The target is a bacterial DUF559 domain-containing protein: MKQIFNKTEYKTRRQTLRNNMTEPEKKLWQILRGKQMGVKFRRQHGIGHYIADFYCPELKIVIEVDGDSHKSAEAQTYDAIRTDFMASLGITTLRFTNDEVIHNIEGVHQQLTQYLPPLAPP

The starting nanobody, numbered sequentially along its chain: QVQLQESGGGLVQAGGSLRLSCAASGSISSNYIMGWYRQAPGKEREFVAAILSSGFTKYADSVKGRFTISRDNAKNTVYLQMNSLKPEDTAVYYCAVADLSRRDWGYWGQGTQVTVSS

Computed backbone of the complex, before any changes:
């Protein structure tokens, strides 16, 4: 059988993620969309075949919303490998938990502003 | 559907070397990550090394300089060369693979025993 099994899963996963944001992802998107923070973010963007929750091409920043508070050690190491790979491409990864996004969106916004260009003095 | 076949485990004296192999069969994309984990009795499974289809590698600090992960793209096989083995390296070694689009490992092997005698 010559099915390219992983390619099919990759395409389907991207489409599913674009169409079915979680509630924390929707909440975070509401502060990112429309250049509200001065730069454009994209949803569910492919980077070296990884799929990033949100990506800013101008600043090379990936934002990930981690929904699994029960992450195994293997899953945590997988994320570390993912982060190191992104860093090798000059991309900074920022991770927030579902709880942070739902219950402290103001803190998330403040952390994000640390990576934005400084505002010019009036 | 990916099947993983591990080989190369066994008994070795401290200071010796072993080479583990993990062959992936079935339909596998050109965009994957393969890695090795190990689990000693009474301990949690821990990361050892990983290699991406791009050639990017990562090692656990405890094995850096002694272990080398490599791959043969034509055979869909990943190798773990283990040099300067210590009794602390005794464990069941597991191979894992995932498509790079995933946020977690997709498939795991059955494991191969490595025993390092003092």
């Amino acid at each position: 059988m010559k099915q390219i099994f992983n390619k099919t899963e990759y395409k389907t996963r991207r489409q599913t993620l674009r169409n079915n944001m979680t509630e924390p992802e929707k909440k975070l998107w509401q502060i990112l969309r429309g250049k509200q923070m001065g730069v454009k973010f994209r949803r569910q963007h492919g980077i070296g075949h990884y799929i990033a929750d949100f990506y800013c091409p101008e600043l090379k920043i990936v934002i990930e919303v981690d929904g699994d508070s029960h992450k195994s050690a293997e899953a945590q190491t997988y994320d570390a490998i993912r982060t190191d790979f992104m860093a090798s491409l000059g991309i900074t990864t920022l991770r927030f938990t579902n709880d942070e996004v739902i219950h402290n969106i103001e803190g998330v916004h403040q952390q994000l502003t640390q990576y934005l260009p400084p505002l010019a003095p009036p | 559907q990916v099947q993983l076949q591990e080989s190369g485990g066994g008994l070795v004296q401290a200071g010796g070397s072993l080479r583990l192999s993990c062959a992936a069969s079935g339909s596998i994309s050109s965009n994957y990550i393969m890695g090795w984990y190990r689990q000693a009795p009474g301990k949690e499974r821990e990361f050892v090394a990983a290699i991406l289809s791009s050639g990017f590698t990562k090692y656990a600090d405890s094995v850096k300089g002694r272990f080398t992960i490599s791959r043969d793209n034509a055979k869909n096989t990943v190798y773990l060369q283990m040099n300067s083995l210590k009794p602390e390296d005794t464990a069941v070694y597991y191979c894992a693979v995932a498509d790079l689009s995933r946020r977690d490992w997709g498939y795991w092997g059955q494991g191969t025993q490595v025993t390092v005698s003092s």

All structures and binding effects here come from computation, not measurement.

## Round 1

Is the p.Ile33Pro + p.Asp99Asn version a better binder than the reference, the starting design? No, it is predicted to be poorer. In the reference, CDR1's Ile33 rests against target Tyr78 and Ile81, and the backbone of CDR3's Asp99 hydrogen-bonds to Tyr78. The variant cannot be placed reliably. Proline may distort the backbone, whereas asparagine could keep that bond.

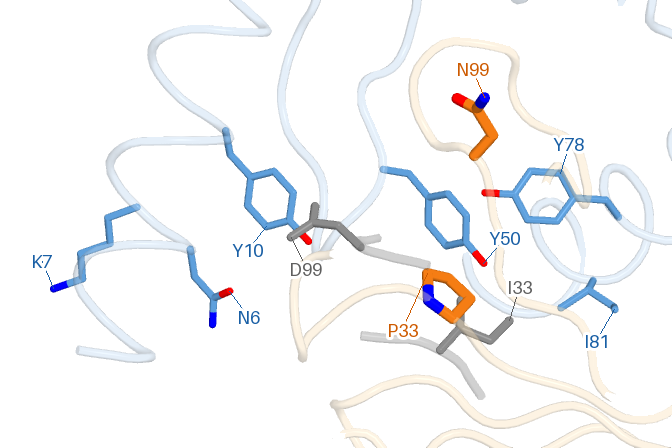
Mutations p.Ile33Pro + p.Asp99Asn near target Tyr78 and Ile81, with old side chains gray, new ones orange and target residues blue. Dashes in these pictures mark polar contacts in a single prediction; the description keeps to bonds found in a majority of the models.

## Round 2

How does p.Ala50Ile + p.Phe56Gly alter recognition of the target? Predicted recognition worsens sharply. In CDR2, Ala50 only grazes target Ile81, while Phe56 lies against Asp84, Phe85 and Ser88 on the same helix. No dependable pose emerges. Glycine removes the ring and isoleucine adds bulk, and either could be responsible.

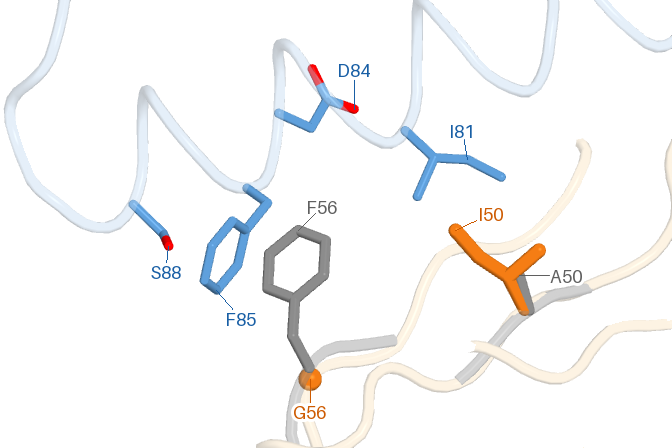
Mutations p.Ala50Ile + p.Phe56Gly, overlaid on the reference pose beside target Ile81 and Phe85.

## Round 3

Is p.Ser29Lys + p.Ile33Glu neutral for binding? No, it is predicted to be highly detrimental. CDR1's Ser29 merely brushes target Asn6, but Ile33 meets Tyr78 and Ile81. The variant's placement is uncertain, though a charged glutamate plausibly suits that hydrophobic patch badly.

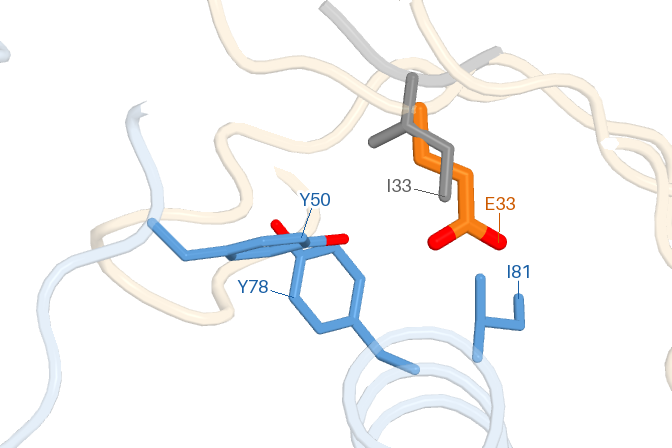
Mutation p.Ile33Glu, overlaid on the reference pose near target Tyr78 and Ile81.

## Round 4

How, briefly, does p.Asn31Thr + p.Trp105Phe change binding? It severely erodes predicted binding. CDR1's Asn31 hydrogen-bonds to target His49, and CDR3's Trp105 covers Glu74 and Tyr78. With no trustworthy new pose, shorter reach at 31 and a smaller ring at 105 both remain possible causes.

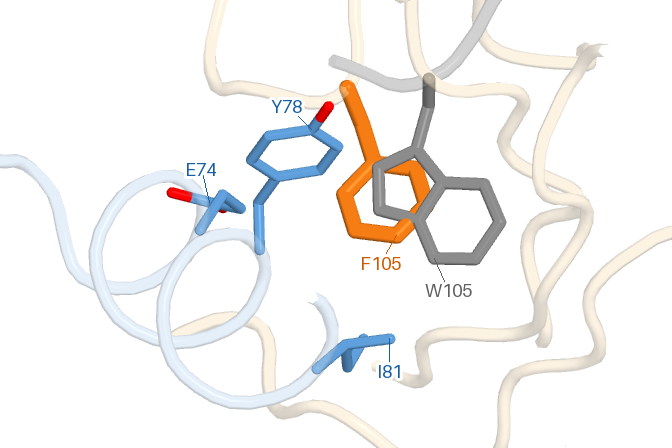
Mutation p.Trp105Phe with target Glu74, Tyr78 and Ile81.

## Round 5

Does p.Ser27Arg + p.Phe56Leu compromise recognition? Yes, predicted recognition suffers. CDR1's Ser27 hydrogen-bonds to the backbone of target Gln3 and touches Ile4, while Phe56 sits on the helix. The new contacts cannot be assigned. Arginine may be too long for serine's bond, and leucine lacks a flat aromatic face to offer target Phe85.

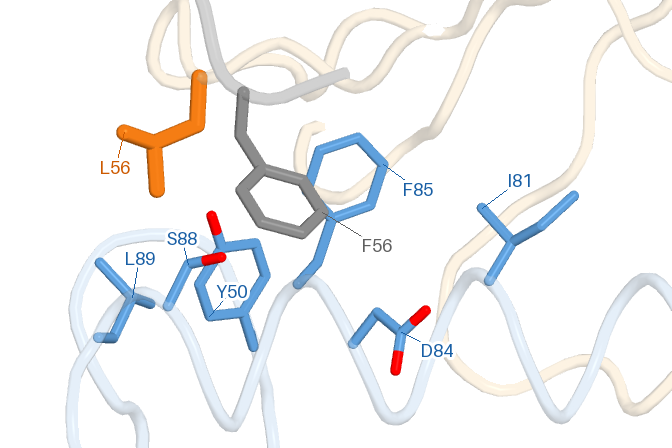
Mutation p.Phe56Leu with target Asp84, Phe85 and Ser88.

## Round 6

Does p.Ser101Ala + p.Trp105Phe damage the interface? Yes, binding is expected to suffer greatly. The mutations remove a hydroxyl from CDR3's Ser101, which touches target Tyr10, and shrink the ring over Glu74 and Tyr78. No clear pose results. A second large loss with Phe105 casts suspicion on it without isolating it.

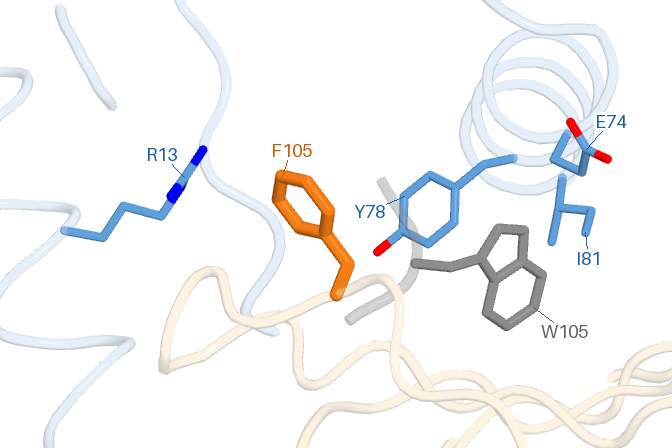
Mutation p.Trp105Phe, overlaid on the reference pose near target Glu74 and Tyr78.

## Round 7

Does p.Asp104Asn + p.Trp105Ser make a better binder than the reference? No, it makes a far poorer one by prediction. CDR3's Asp104 leans on target Ala75, next to Trp105. The variant's position is unresolved, but asparagine preserves size while serine discards the whole indole, the likelier cost.

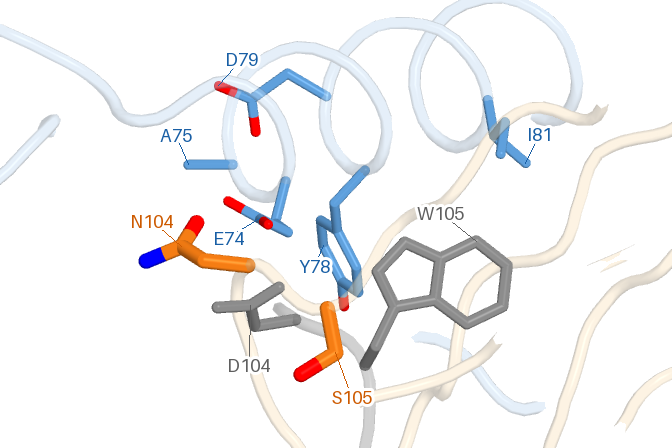
Mutations p.Asp104Asn + p.Trp105Ser with target Glu74, Ala75 and Tyr78.

## Round 8

How does p.Ser29Gln + p.Phe56Leu alter recognition? Modelled recognition worsens greatly, and the starting design remains the reference. Again there is no reliable pose. Since Ser29 hardly reaches the target, losing Phe56's ring against target Phe85 is the more natural suspect, although the contacts do not explain why this pair fares worse than round 5's.

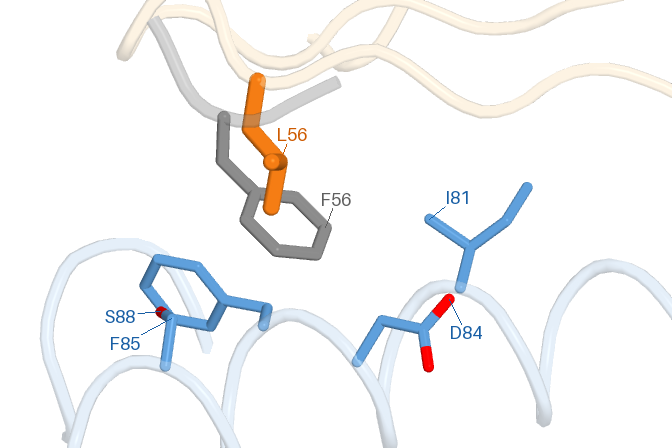
Mutation p.Phe56Leu beside target Ile81, Asp84, Phe85 and Ser88.

## Round 9

Is p.Ala98Gly + p.Arg102Asp a neutral change? No, it is predicted to be beneficial, and both mutations enter the reference. In CDR3, Arg102 lies close to target Arg13, like charge against like. Aspartate plausibly relieves that repulsion, though it loses the backbone hydrogen bond to target Tyr78 and only grazes Tyr78 and Arg82. Gly98 also touches Tyr78 less than alanine does. Binder Ser54 and Leu100 now reach target Phe85, and Trp105 reaches Ile81, while binder Tyr37 loses its bond to Glu74's backbone. The credit cannot be divided.

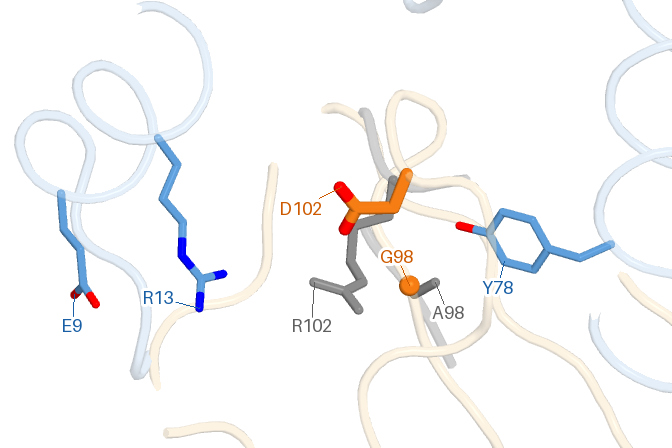
Mutations p.Ala98Gly + p.Arg102Asp with target Glu9, Arg13 and Tyr78.

## Round 10

What does p.Asp99Asn + p.Leu100Ile do to binding? It leaves predicted binding about as it is, so neither mutation is kept. Asn99 retains the backbone bond to target Tyr78, which points toward proline as round 1's problem. In CDR3, Ile100 keeps leucine's contacts with target Tyr50 and Phe85, loses His49, and touches Arg82 instead of hydrogen-bonding to it. Binder Ser101 gains a bond to target Ile51's backbone, perhaps offsetting the lost salt bridge from binder Arg45 to Glu74.

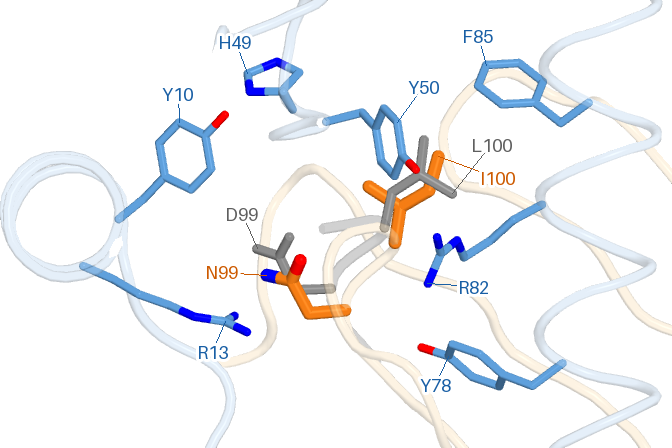
Mutations p.Asp99Asn + p.Leu100Ile with target His49, Tyr50, Tyr78, Arg82 and Phe85.

## Round 11

Does p.Asp104Arg + p.Trp105Tyr compromise recognition? Yes, in the prediction it does, and the reference stands. Arg104 gives up target Ala75 and scarcely touches Tyr78. Where tryptophan spans target Glu74, Tyr78 and Ile81, Tyr105 meets only Tyr78. Binder Lys58 and Asp102 gain contacts, but these apparently cannot replace the lost coverage of the helix.

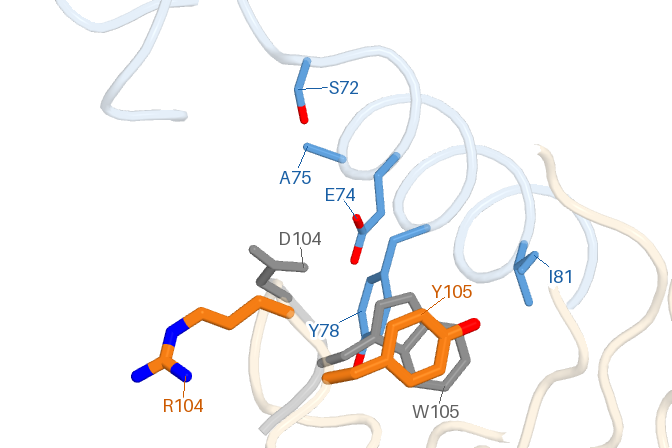
Mutations p.Asp104Arg + p.Trp105Tyr with target Glu74, Ala75, Tyr78 and Ile81.

## Round 12

Does p.Ile33Val + p.Ser101Asn damage the interface? No, binding is expected to benefit, and this becomes the reference. Val33, still hydrophobic and branched, keeps target Tyr78 and Ile81. Ser101 by now simply rests on target Ile51, whereas Asn101 hydrogen-bonds to the backbones of His49 and Ile51 and lies against Tyr50. An amide suits exposed backbone groups, which may explain the gain. However, the pose also shifts, bringing binder Ala50 onto target Ile81 and Leu100 onto Arg82.

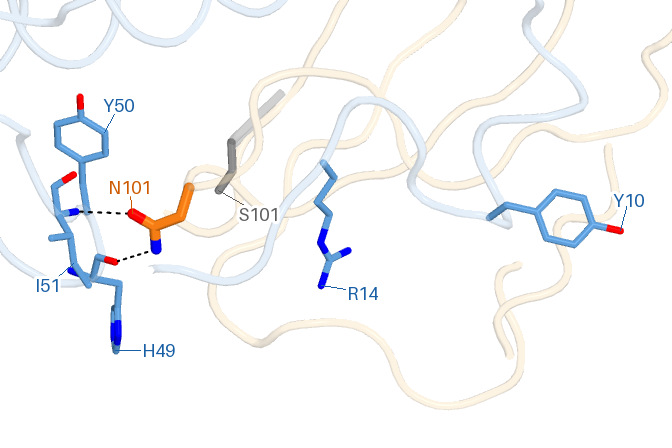
Mutation p.Ser101Asn with target His49, Tyr50 and Ile51.

## Round 13

Is the p.Leu52Trp + p.Tyr107Phe version better than the reference? No, it is predicted to bind far more poorly and is dropped. CDR2's Leu52 nestles against target Phe85, while CDR3's Tyr107 just brushes Glu9. No convincing pose appears, but tryptophan may be too large to fit beside the helix.

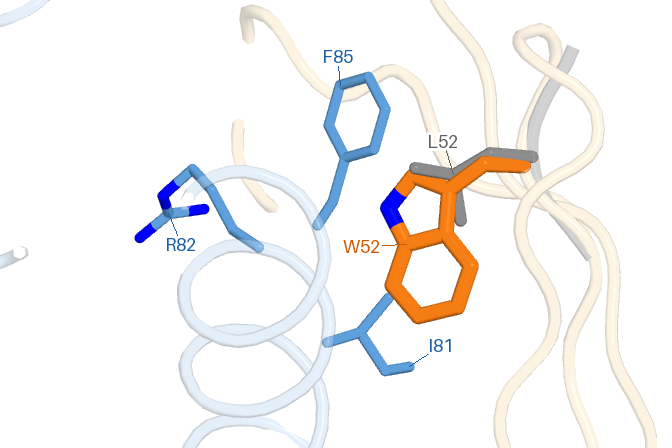
Mutation p.Leu52Trp, overlaid on the reference pose near target Ile81, Arg82 and Phe85.

## Round 14

How does p.Ser54Lys + p.Phe56Met + p.Arg103His alter recognition? Predicted recognition deteriorates sharply, so none is kept. In CDR2, Lys54 loses serine's contact with target Phe85, and Met56 holds Asp84 and Phe85 but not Ser88. CDR3's Arg103 forms salt bridges with target Asp53 and Glu64, despite positive neighbours. Shorter, mostly neutral histidine instead hydrogen-bonds to Asp79 and Arg82 in a shifted pose. Losing the bridges probably matters, though all three mutations may contribute.

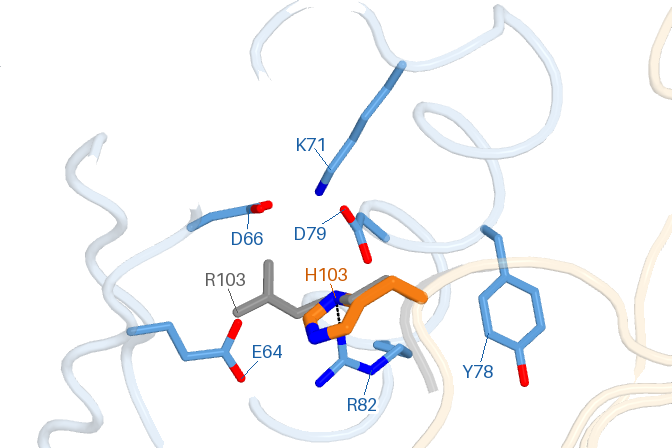
Mutation p.Arg103His near target Glu64, Asp79 and Arg82, with the old binder overlaid on the new pose.

## Round 15

Is p.Asp102Ile + p.Tyr107Lys neutral for binding? No, it is predicted to be detrimental and is set aside. In the current reference, Asp102's backbone hydrogen-bonds to target Arg82. Ile102 only skims Arg13, and Lys107 makes no lasting contact. The binder shifts, gaining contacts with target Tyr78 and Ile51, but Val33 and Ala50 leave Ile81 and Asp104 leaves Ala75. A negative charge may suit a position near these target arginines better.

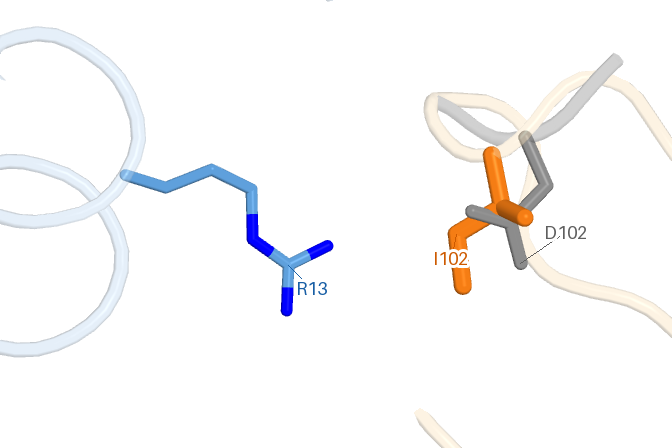
Mutation p.Asp102Ile near target Arg13, with the old binder overlaid on the new pose.

## Round 16

How does p.Tyr32Asp + p.Leu52Ile + p.Asp99Glu change binding? It boosts predicted binding, and all three are carried forward. CDR1's Tyr32 has no stable contact, whereas Asp32 touches target His49 and hydrogen-bonds to it, as a carboxylate readily can. Ile52 adds target Ile81 to leucine's Phe85, and Glu99 preserves the backbone bond to Tyr78. As the pose shifts, binder Asn101 settles against Ile51, while Asn31, Val33 and Leu100 stop packing against His49, Ile81 and Arg82, respectively. The new contacts at 32 and 52 are plausible contributors, but neither is isolated.

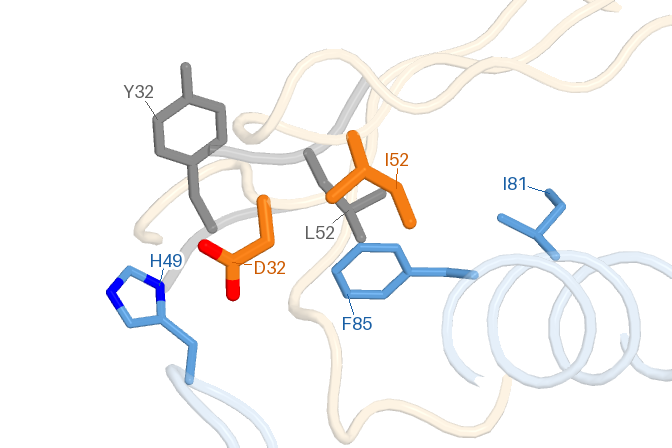
Mutations p.Tyr32Asp + p.Leu52Ile with target His49, Ile81 and Phe85.

## What the predictions favor

The best design combines the mutations of rounds 9, 12 and 16: QVQLQESGGGLVQAGGSLRLSCAASGSISSNDVMGWYRQAPGKEREFVAAIISSGFTKYADSVKGRFTISRDNAKNTVYLQMNSLKPEDTAVYYCAVGELNDRDWGYWGQGTQVTVSS

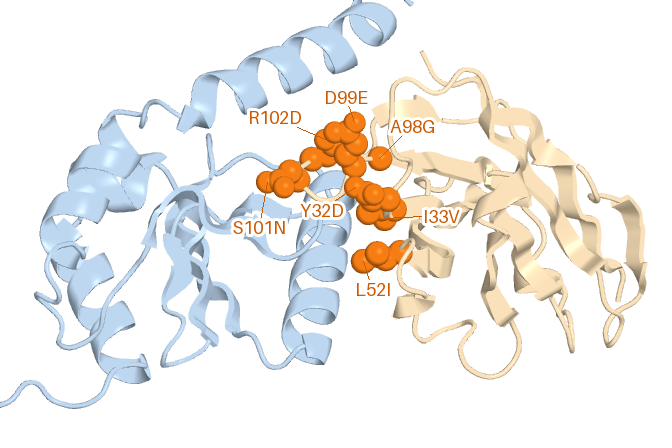
The final complex, with the target pale blue, the binder pale orange and side chains that differ from the start as orange spheres.

This design is predicted to bind far better than the starting one, with moderate confidence in its interface. Because mutations always come in groups, single-position preferences are inferences.

The predictions favor hydrophobic coverage of the target helix bearing Tyr78, Ile81 and Phe85. On the binder, that means large aromatics, Phe56 and Trp105, and compact branched side chains, Val33 and Ile52. Framework Phe47 adds packing, and Arg45 and Lys58 pair with target Glu74 and Asp84.

Around target His49 to Ile51, they favor hydrogen-bonding Asp32 and Asn101 beside an aliphatic residue at binder position 100. Binder Arg103 supplies the positive charge for target Asp53 and Glu64, while neighbouring position 102 does best as aspartate. Position 99 tolerates several side chains, probably because it bonds through its backbone.

They argue against shrinking binder residues 56 or 105, proline or glutamate at 33, tryptophan at 52, arginine or isoleucine at 102, and giving up the salt bridges of Arg103.